# Designing a Minibinder Against a Factor H-like Protein

The target is complement factor H-like isoform X3 from Phyllostomidae, the leaf-nosed bats; the chain used here may be one domain of it. Factor H itself is a well-known regulator of the complement system. All structures and rankings below come from computation, not from laboratory measurement, so whether any of these designs really binds is unknown.

Target sequence: MPNMLLSLISVIVTLWVSQAHGQETTCDPPTIAHGLYTQNRTKYRLEDVITYRCDNGFSPLTRRNETRCTDGGWAPPPRCILKSCEFPEIKHGVLYREDVYRKHFPTPVGQWYYYACEDYYVTPLTQLNWATITCTPEGWSPKVPCLRSVCKRYLPS

Starting design: MAERDAAEEFLKALDEDPSPEAADFALWWIKRNYSGGSVSSLRELYRALKKLVKELKNPENRRRFRKVLREIKRFIRRLARRRRLRRFFRIFR

The starting design is a 93-residue minibinder whose first two helices, and the loop between them, were modelled against a strand-rich, strongly aromatic face of the target. On helix 1, the binder's Phe10, Ala13 and Leu14 lay against the target's Trp130, while Ala6 met Tyr154. In the loop, Asp17 hydrogen-bonded to Tyr114 and Ser19 sat against Trp112. On helix 2, Phe25 nestled among Tyr96, Tyr114 and Trp130, Trp28 covered Val94, Tyr96 and Ala116, and Trp29 contacted Trp130 and Tyr154 while hydrogen-bonding to Asn129. Asn33 also hydrogen-bonded to Asn129.

Each design below was made from the best one so far, called the parent, and ranked against it by predicted binding.

## 1. Ala13Arg + Glu21Lys + Phe25Lys

This design placed three positively charged residues on the two contacting helices. It ranked lower than the parent, which stayed in place. Ala13 had rested on Trp130, Glu21 had made slight contact with Tyr96, Tyr101 and Tyr114, and Phe25 had filled the space between Tyr96, Tyr114 and Trp130. The model could not place the new side chains reliably. Lysine's charge is probably a poor replacement for Phe25's aromatic ring, but the three mutations were never separated.

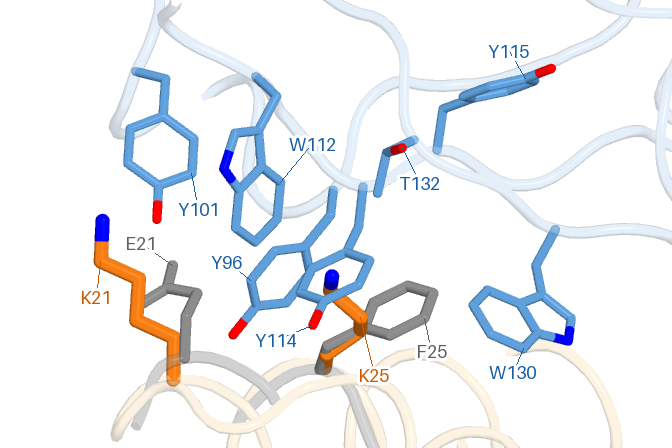
Phe25Lys and Glu21Lys near the target's Tyr96, Tyr101, Tyr114 and Trp130, laid onto the earlier design's pose, with old side chains gray, new ones orange and the target blue. These views use one predicted model apiece and draw its polar contacts as dashes; some don't hold up in repeat predictions, and the text doesn't count them.

## 2. Phe10Ile + Asp17Asn + Ala26Ser

The second design reshaped a greasy contact on helix 1, removed a charge from the loop and added a small polar group to helix 2. It ranked level with the parent, so none of the three was carried forward. Ile10 still lay against Trp130, as Phe10 had. Asn17 lost the hydrogen bond that Asp17 had made to Tyr114, and Leu14 let go of Tyr114 too, while Glu9 picked up Leu128. Position 26 touched nothing consistently before or after. The gain and losses may have roughly cancelled out.

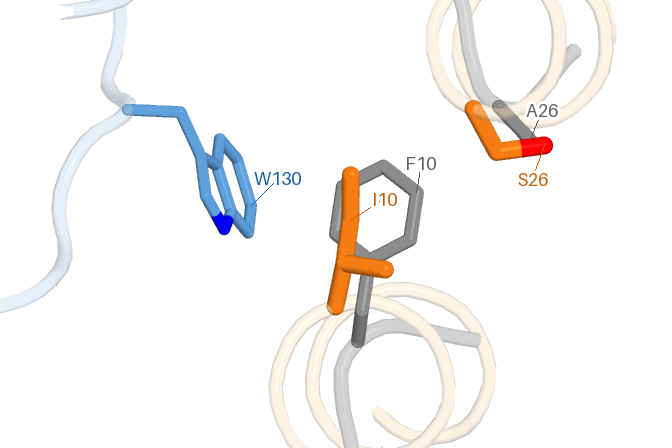
Phe10Ile and Ala26Ser, with the target's Trp130.

## 3. Glu3Ala + Phe10Ile + Ala13Glu

All three mutations here fell on helix 1. The design ranked higher than its parent and replaced it, carrying Ala3, Ile10 and Glu13 forward. The contacts changed little: Ala3 grazed Leu155, where Glu3 had touched nothing consistently, and both Ile10 and Glu13 stayed against Trp130 like the residues they replaced. That is too little to explain the gain, and the credit cannot be divided among the three.

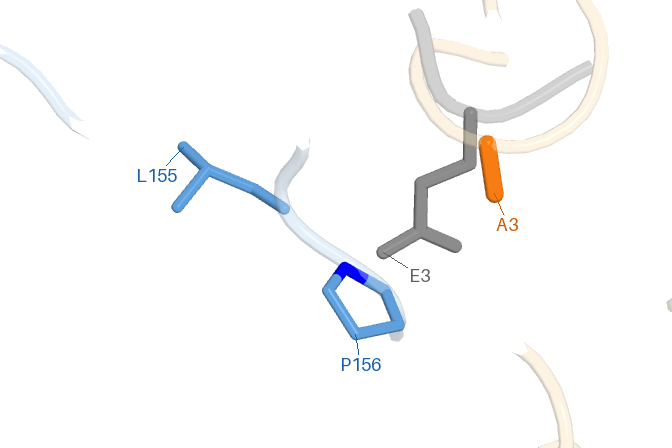
Glu3Ala, with the target's Leu155 and Pro156.

## 4. Glu9Asp + Gly36Arg + Gly37Ala

This design shortened an acidic side chain on helix 1 and replaced two neighboring glycines in the loop after helix 2. Against the parent, it ranked far lower and was dropped. Glu9 had formed a salt bridge with Arg153 and a hydrogen bond to Tyr154, whereas the glycines had no consistent contact with the target. None of the replacements could be placed with confidence. Because glycine is unusually flexible, losing two in a row may have disturbed the binder's own loop, though this trial alone cannot show that.

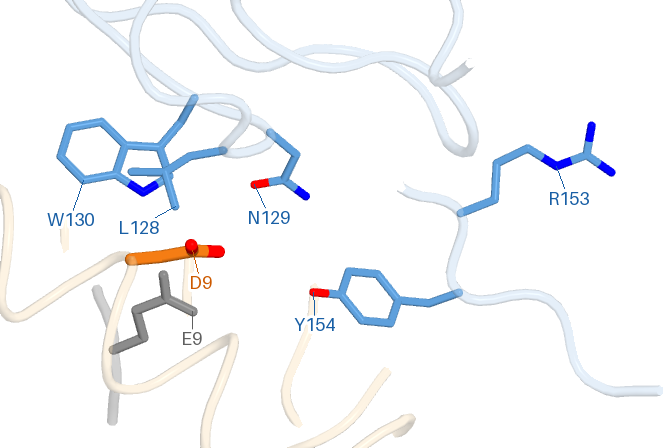
Glu9Asp, with the target's Arg153, Tyr154 and Leu128.

## 5. Ile10Arg + Glu13Asp + Asp24Gln

Here a greasy residue became a charged one, an acid was shortened, and another acid became neutral. The result ranked far lower, and the parent was kept. Ile10 and Glu13 had both leaned on Trp130, and Asp24 had lightly touched Tyr96; the model offered no trustworthy position for any of their replacements. Arginine's charge probably suits the spot beside Trp130 less well than isoleucine's greasy side chain, but the other two mutations may have contributed.

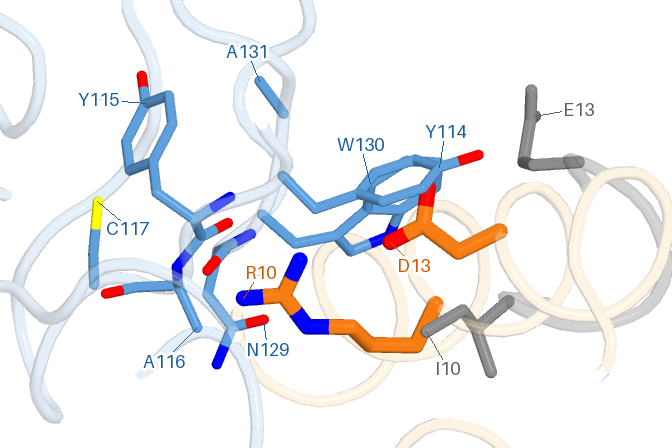
Ile10Arg and Glu13Asp near the target's Trp130 and Tyr114, laid onto the earlier design's pose.

## 6. Asp17Asn

This single mutation in the loop between the helices exchanged a negatively charged side chain for a neutral one of similar size. The design ranked higher and became the parent, with Asn17 carried forward. In the previous parent, Asp17 had no lasting contact with the target; Asn17 made a light one with Tyr114. With nothing else changed, the gain belongs to this mutation in this parent. Losing the charge may have helped beside the aromatic residues, though such a slight contact explains only part of it.

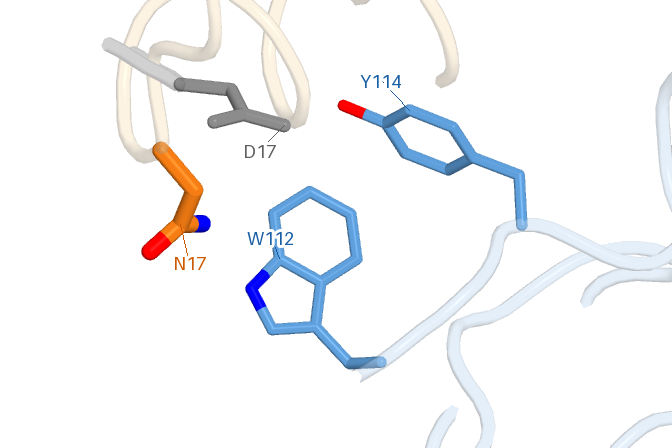
Asp17Asn, with the target's Trp112 and Tyr114.

## 7. Asp24Met + Phe25Met + Trp28Ile

Three neighbors on helix 2 changed together, two of them from aromatic to aliphatic. This design ranked far lower than the parent and went no further. Phe25 had sat among Tyr96, Tyr114 and Trp130, and Trp28 had covered Val94, Tyr96 and Ala116, with Asp24 at the edge of Tyr96. The new side chains had no dependable placement. Losing two aromatic rings from an aromatic site is a likely cause, but Asp24Met cannot be ruled out.

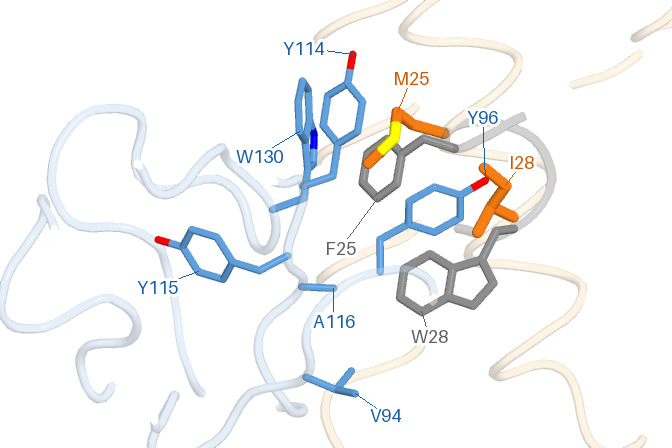
Trp28Ile and Phe25Met near the target's Val94, Tyr96, Tyr114 and Trp130, laid onto the earlier design's pose.

## 8. Ser19Asn + Glu21Phe + Phe25Glu

In this design an acid gave way to an aromatic residue at position 21, the reverse happened at position 25, and the loop serine grew larger. It ranked far lower, leaving the parent unchanged. Ser19 had met Trp112 and hydrogen-bonded to Tyr114, Glu21 had hydrogen-bonded to Tyr101, and Phe25 had held its aromatic pocket. None of these contacts could be confirmed afterward. Phe21 has no side-chain group able to hydrogen-bond with Tyr101, and Glu25 puts a charge where a ring had been; either could have hurt.

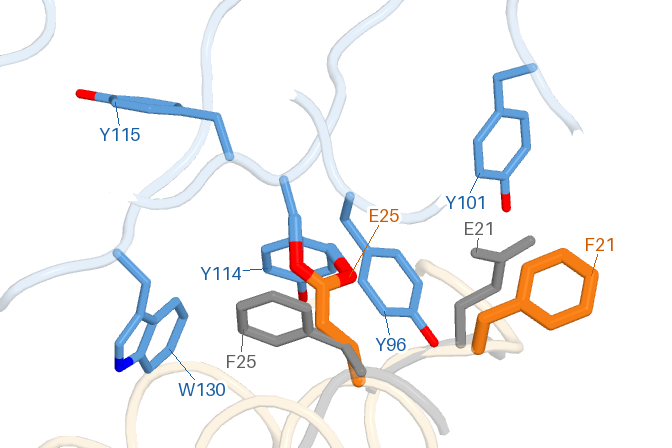
Phe25Glu and Glu21Phe, with the target's Tyr96, Tyr101, Tyr114 and Trp130.

## 9. Ala6Val + Phe25Met + Trp29Phe

This design made a small residue bulkier on helix 1 and altered two aromatic positions on helix 2. It, too, ranked far lower, and the parent held. Ala6 had rested on Tyr154, Phe25 on Tyr96, Tyr114 and Trp130, and Trp29 on Asn129 and Trp130, with a hydrogen bond to Asn129. No reliable contacts replaced them. Phenylalanine cannot make the side-chain hydrogen bond that tryptophan can, which may be part of the loss.

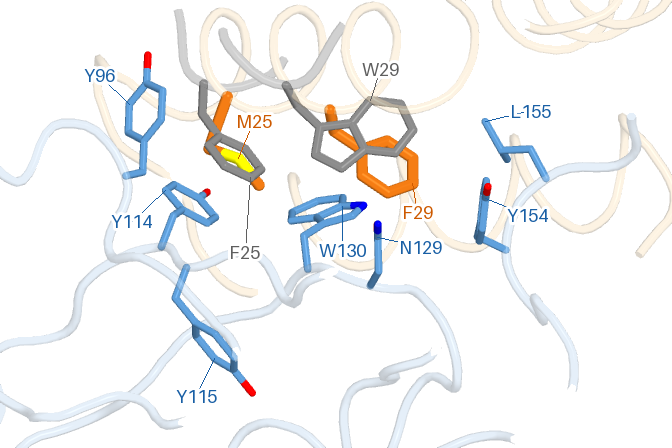
Trp29Phe and Phe25Met, with the target's Asn129, Trp130, Tyr96 and Tyr114.

## 10. Glu9Leu + Phe25Trp + Arg32Phe

Two charged residues became greasy here, and one aromatic residue was exchanged for a larger one. The design ranked far lower than the parent and was set aside. Glu9 had been in contact with Leu128, Phe25 with its usual three aromatic neighbors, and Arg32 only loosely with Val94 and Ala116. The model settled on no firm position for the new residues. Trp25 keeps the aromatic character, so its extra size may be the difficulty, but the two lost charges are equally open to suspicion.

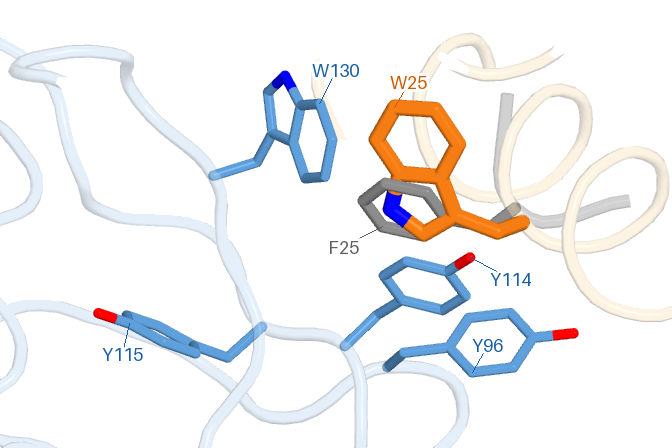
Phe25Trp, with the target's Tyr96, Tyr114 and Trp130.

## 11. Glu9Asp

This mutation, seen earlier alongside two glycine replacements, was now tried alone. It ranked level with the parent, and Glu9 stayed. Glu9 had touched Leu128; Asp9 instead hydrogen-bonded to Tyr154. One contact seems to have been traded for another of similar value. The result also shifts suspicion for the fourth design toward Gly36Arg and Gly37Ala, although that parent still had Asp17.

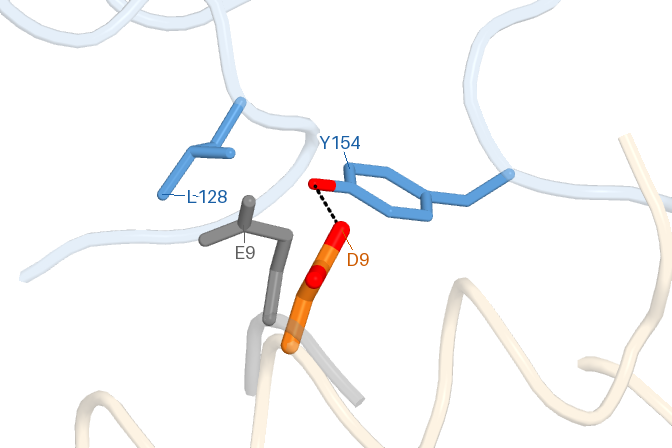
Glu9Asp, with the target's Leu128 and Tyr154.

## 12. Ile10Phe + Ser19Asp + Ala22Phe

The twelfth design restored the starting residue at position 10, put an acid in the loop and set a large ring on helix 2. It ranked far lower, so the parent remained. Phe10 still lay against Trp130, and Phe22 gained contact with Tyr114 and Trp130, where Ala22 had only grazed Tyr114. Ser19's contact with Trp112 and hydrogen bond to Tyr114 dwindled to a light touch on Tyr114 from Asp19. The whole binder also shifted, perhaps because Phe22 needed more room. More aromatic contact did not mean a better ranking.

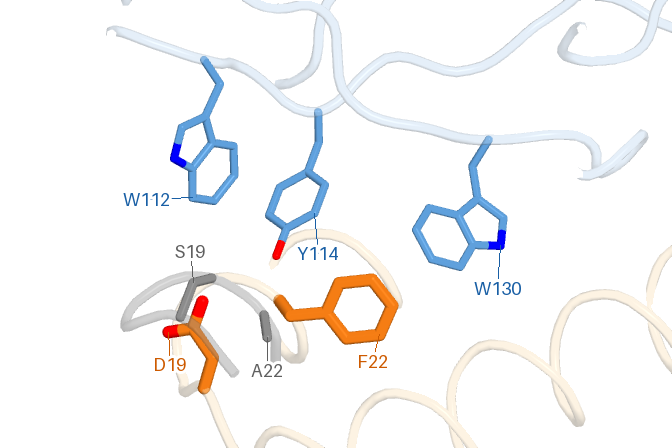
Ser19Asp and Ala22Phe, with the target's Trp112, Tyr114 and Trp130.

## 13. Asp24Thr

One residue changed, at the edge of the contact on helix 2. The design ranked far lower, and Asp24 was retained. Asp24 had only skimmed Tyr96, whereas Thr24 hydrogen-bonded to it, so the local contact looked improved. Yet the binder shifted and Ser19 lost Trp112. The contacts do not account for so large a drop. Asp24's negative charge may matter in some way they do not show; glutamine and methionine, which also lack it, appeared in designs that ranked far lower.

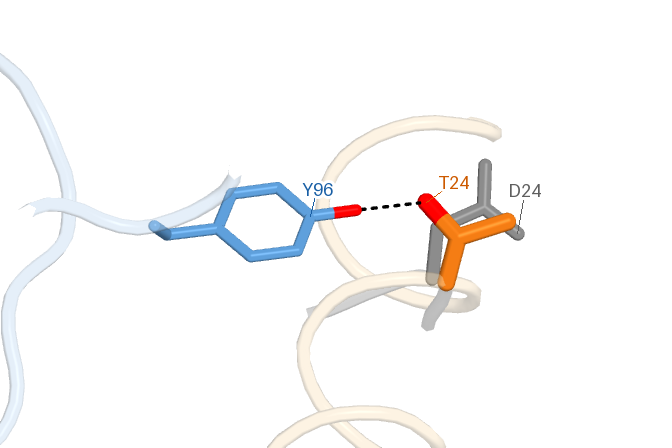
Asp24Thr, with the target's Tyr96.

## 14. Ala3Trp + Ser19Phe + Trp29Phe

This design put large aromatic residues at two small positions and a smaller ring in place of Trp29. It ranked far lower than the parent, which was retained. Ala3 had been against Pro156, Ser19 had contacted Trp112 and hydrogen-bonded to Tyr114, and Trp29 had joined Asn129 and Trp130. Nothing dependable took their place. Added bulk at positions 3 and 19 is one plausible cause, and the loss of Trp29's hydrogen bond to Asn129 is another.

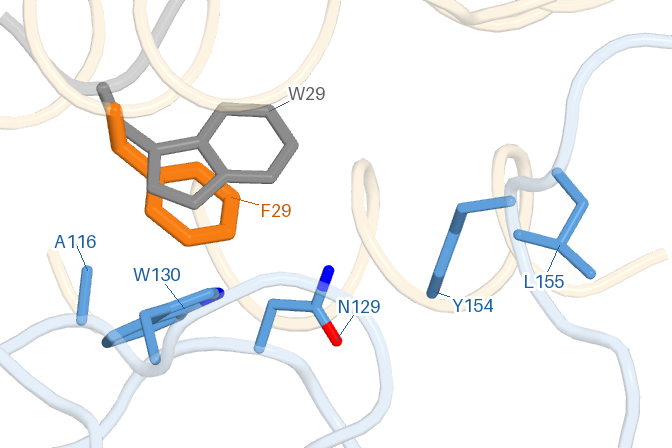
Trp29Phe, with the target's Asn129, Trp130 and Tyr154.

## 15. Glu9Asp + Glu16Arg + Asn33Gln

Here the shorter acid at position 9 returned, with a charge reversal at position 16 and a longer amide at position 33. The design ranked higher and became the parent, with all three carried forward. Asp9 contacted Leu128 and Tyr154, hydrogen-bonded to Tyr154 and formed a salt bridge with Arg153. Arg16 lightly touched Tyr114 and Thr132, and Gln33 hydrogen-bonded to Asn129, which Asn33 had only brushed. As the binder shifted, Asp5 reached Tyr154 and Glu13 hydrogen-bonded to Tyr114, while Ser19 lost Trp112 and Tyr114. The opposite charges of Asp9 and Arg153 probably helped, but Glu9Asp alone had ranked level, so the gain may rest on the other mutations or the combination.

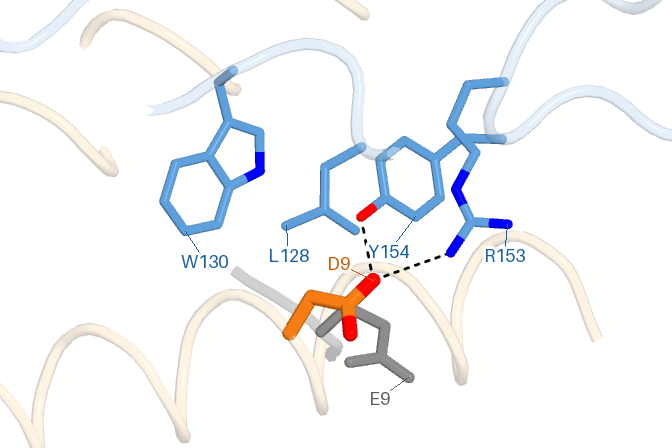
Glu9Asp, with the target's Arg153, Tyr154, Leu128 and Trp130.

## The final design

The fifteenth design was the best of the run and ranked far higher than the starting one. It differs by Glu3Ala, Glu9Asp, Phe10Ile, Ala13Glu, Glu16Arg, Asp17Asn and Asn33Gln. In its predicted interface, Asn17 contacts Trp112 and hydrogen-bonds to Tyr114, and Arg32 hydrogen-bonds to the backbone of Cys117.

Final design: MAARDAAEDILKELDRNPSPEAADFALWWIKRQYSGGSVSSLRELYRALKKLVKELKNPENRRRFRKVLREIKRFIRRLARRRRLRRFFRIFR

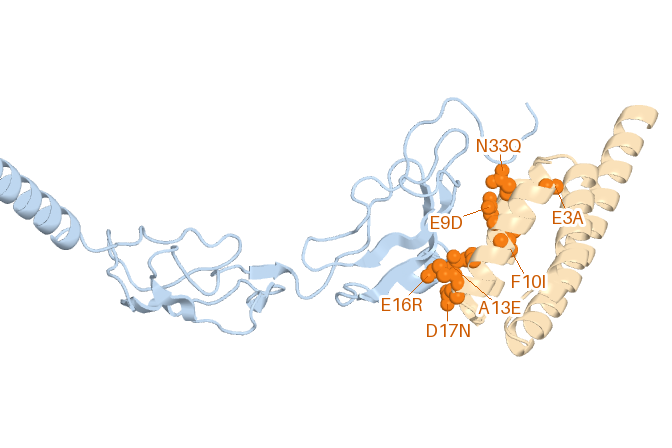
The whole final complex, with the target pale blue, the binder pale orange and the side chains that differ from the start shown as orange spheres.

## What this target wants from a binder

The predictions favor an aromatic core on helix 2 facing the target's own aromatic residues. Phe25 belongs among Tyr96, Tyr114 and Trp130: lysine, methionine, glutamate and tryptophan all appeared there in lower-ranked designs, though always with other mutations. Trp28 and Trp29 look worth keeping on similar evidence, with Trp29 also supplying a hydrogen bond to Asn129.

On helix 1, position 10 wants a greasy side chain against Trp130. Both phenylalanine and isoleucine served, while arginine came in a design that fell far. An acid suits position 9, near Arg153 and Tyr154, and glutamate at position 13 can reach Tyr114 and Trp130.

The clearest single-mutation lessons are to prefer asparagine to aspartate at position 17, and to leave Asp24 alone even though its visible contacts are slight. At position 33, an amide can reach Asn129.

The predictions also advise caution with bulk at positions 3, 19 and 22, with replacing Glu21, and with changing the glycines at 36 and 37. Those warnings come from combined mutations, so they are suspicions rather than rules. Finally, a new contact is not enough by itself: Thr24 gained a hydrogen bond and Phe22 gained aromatic neighbors, yet both designs ranked far lower.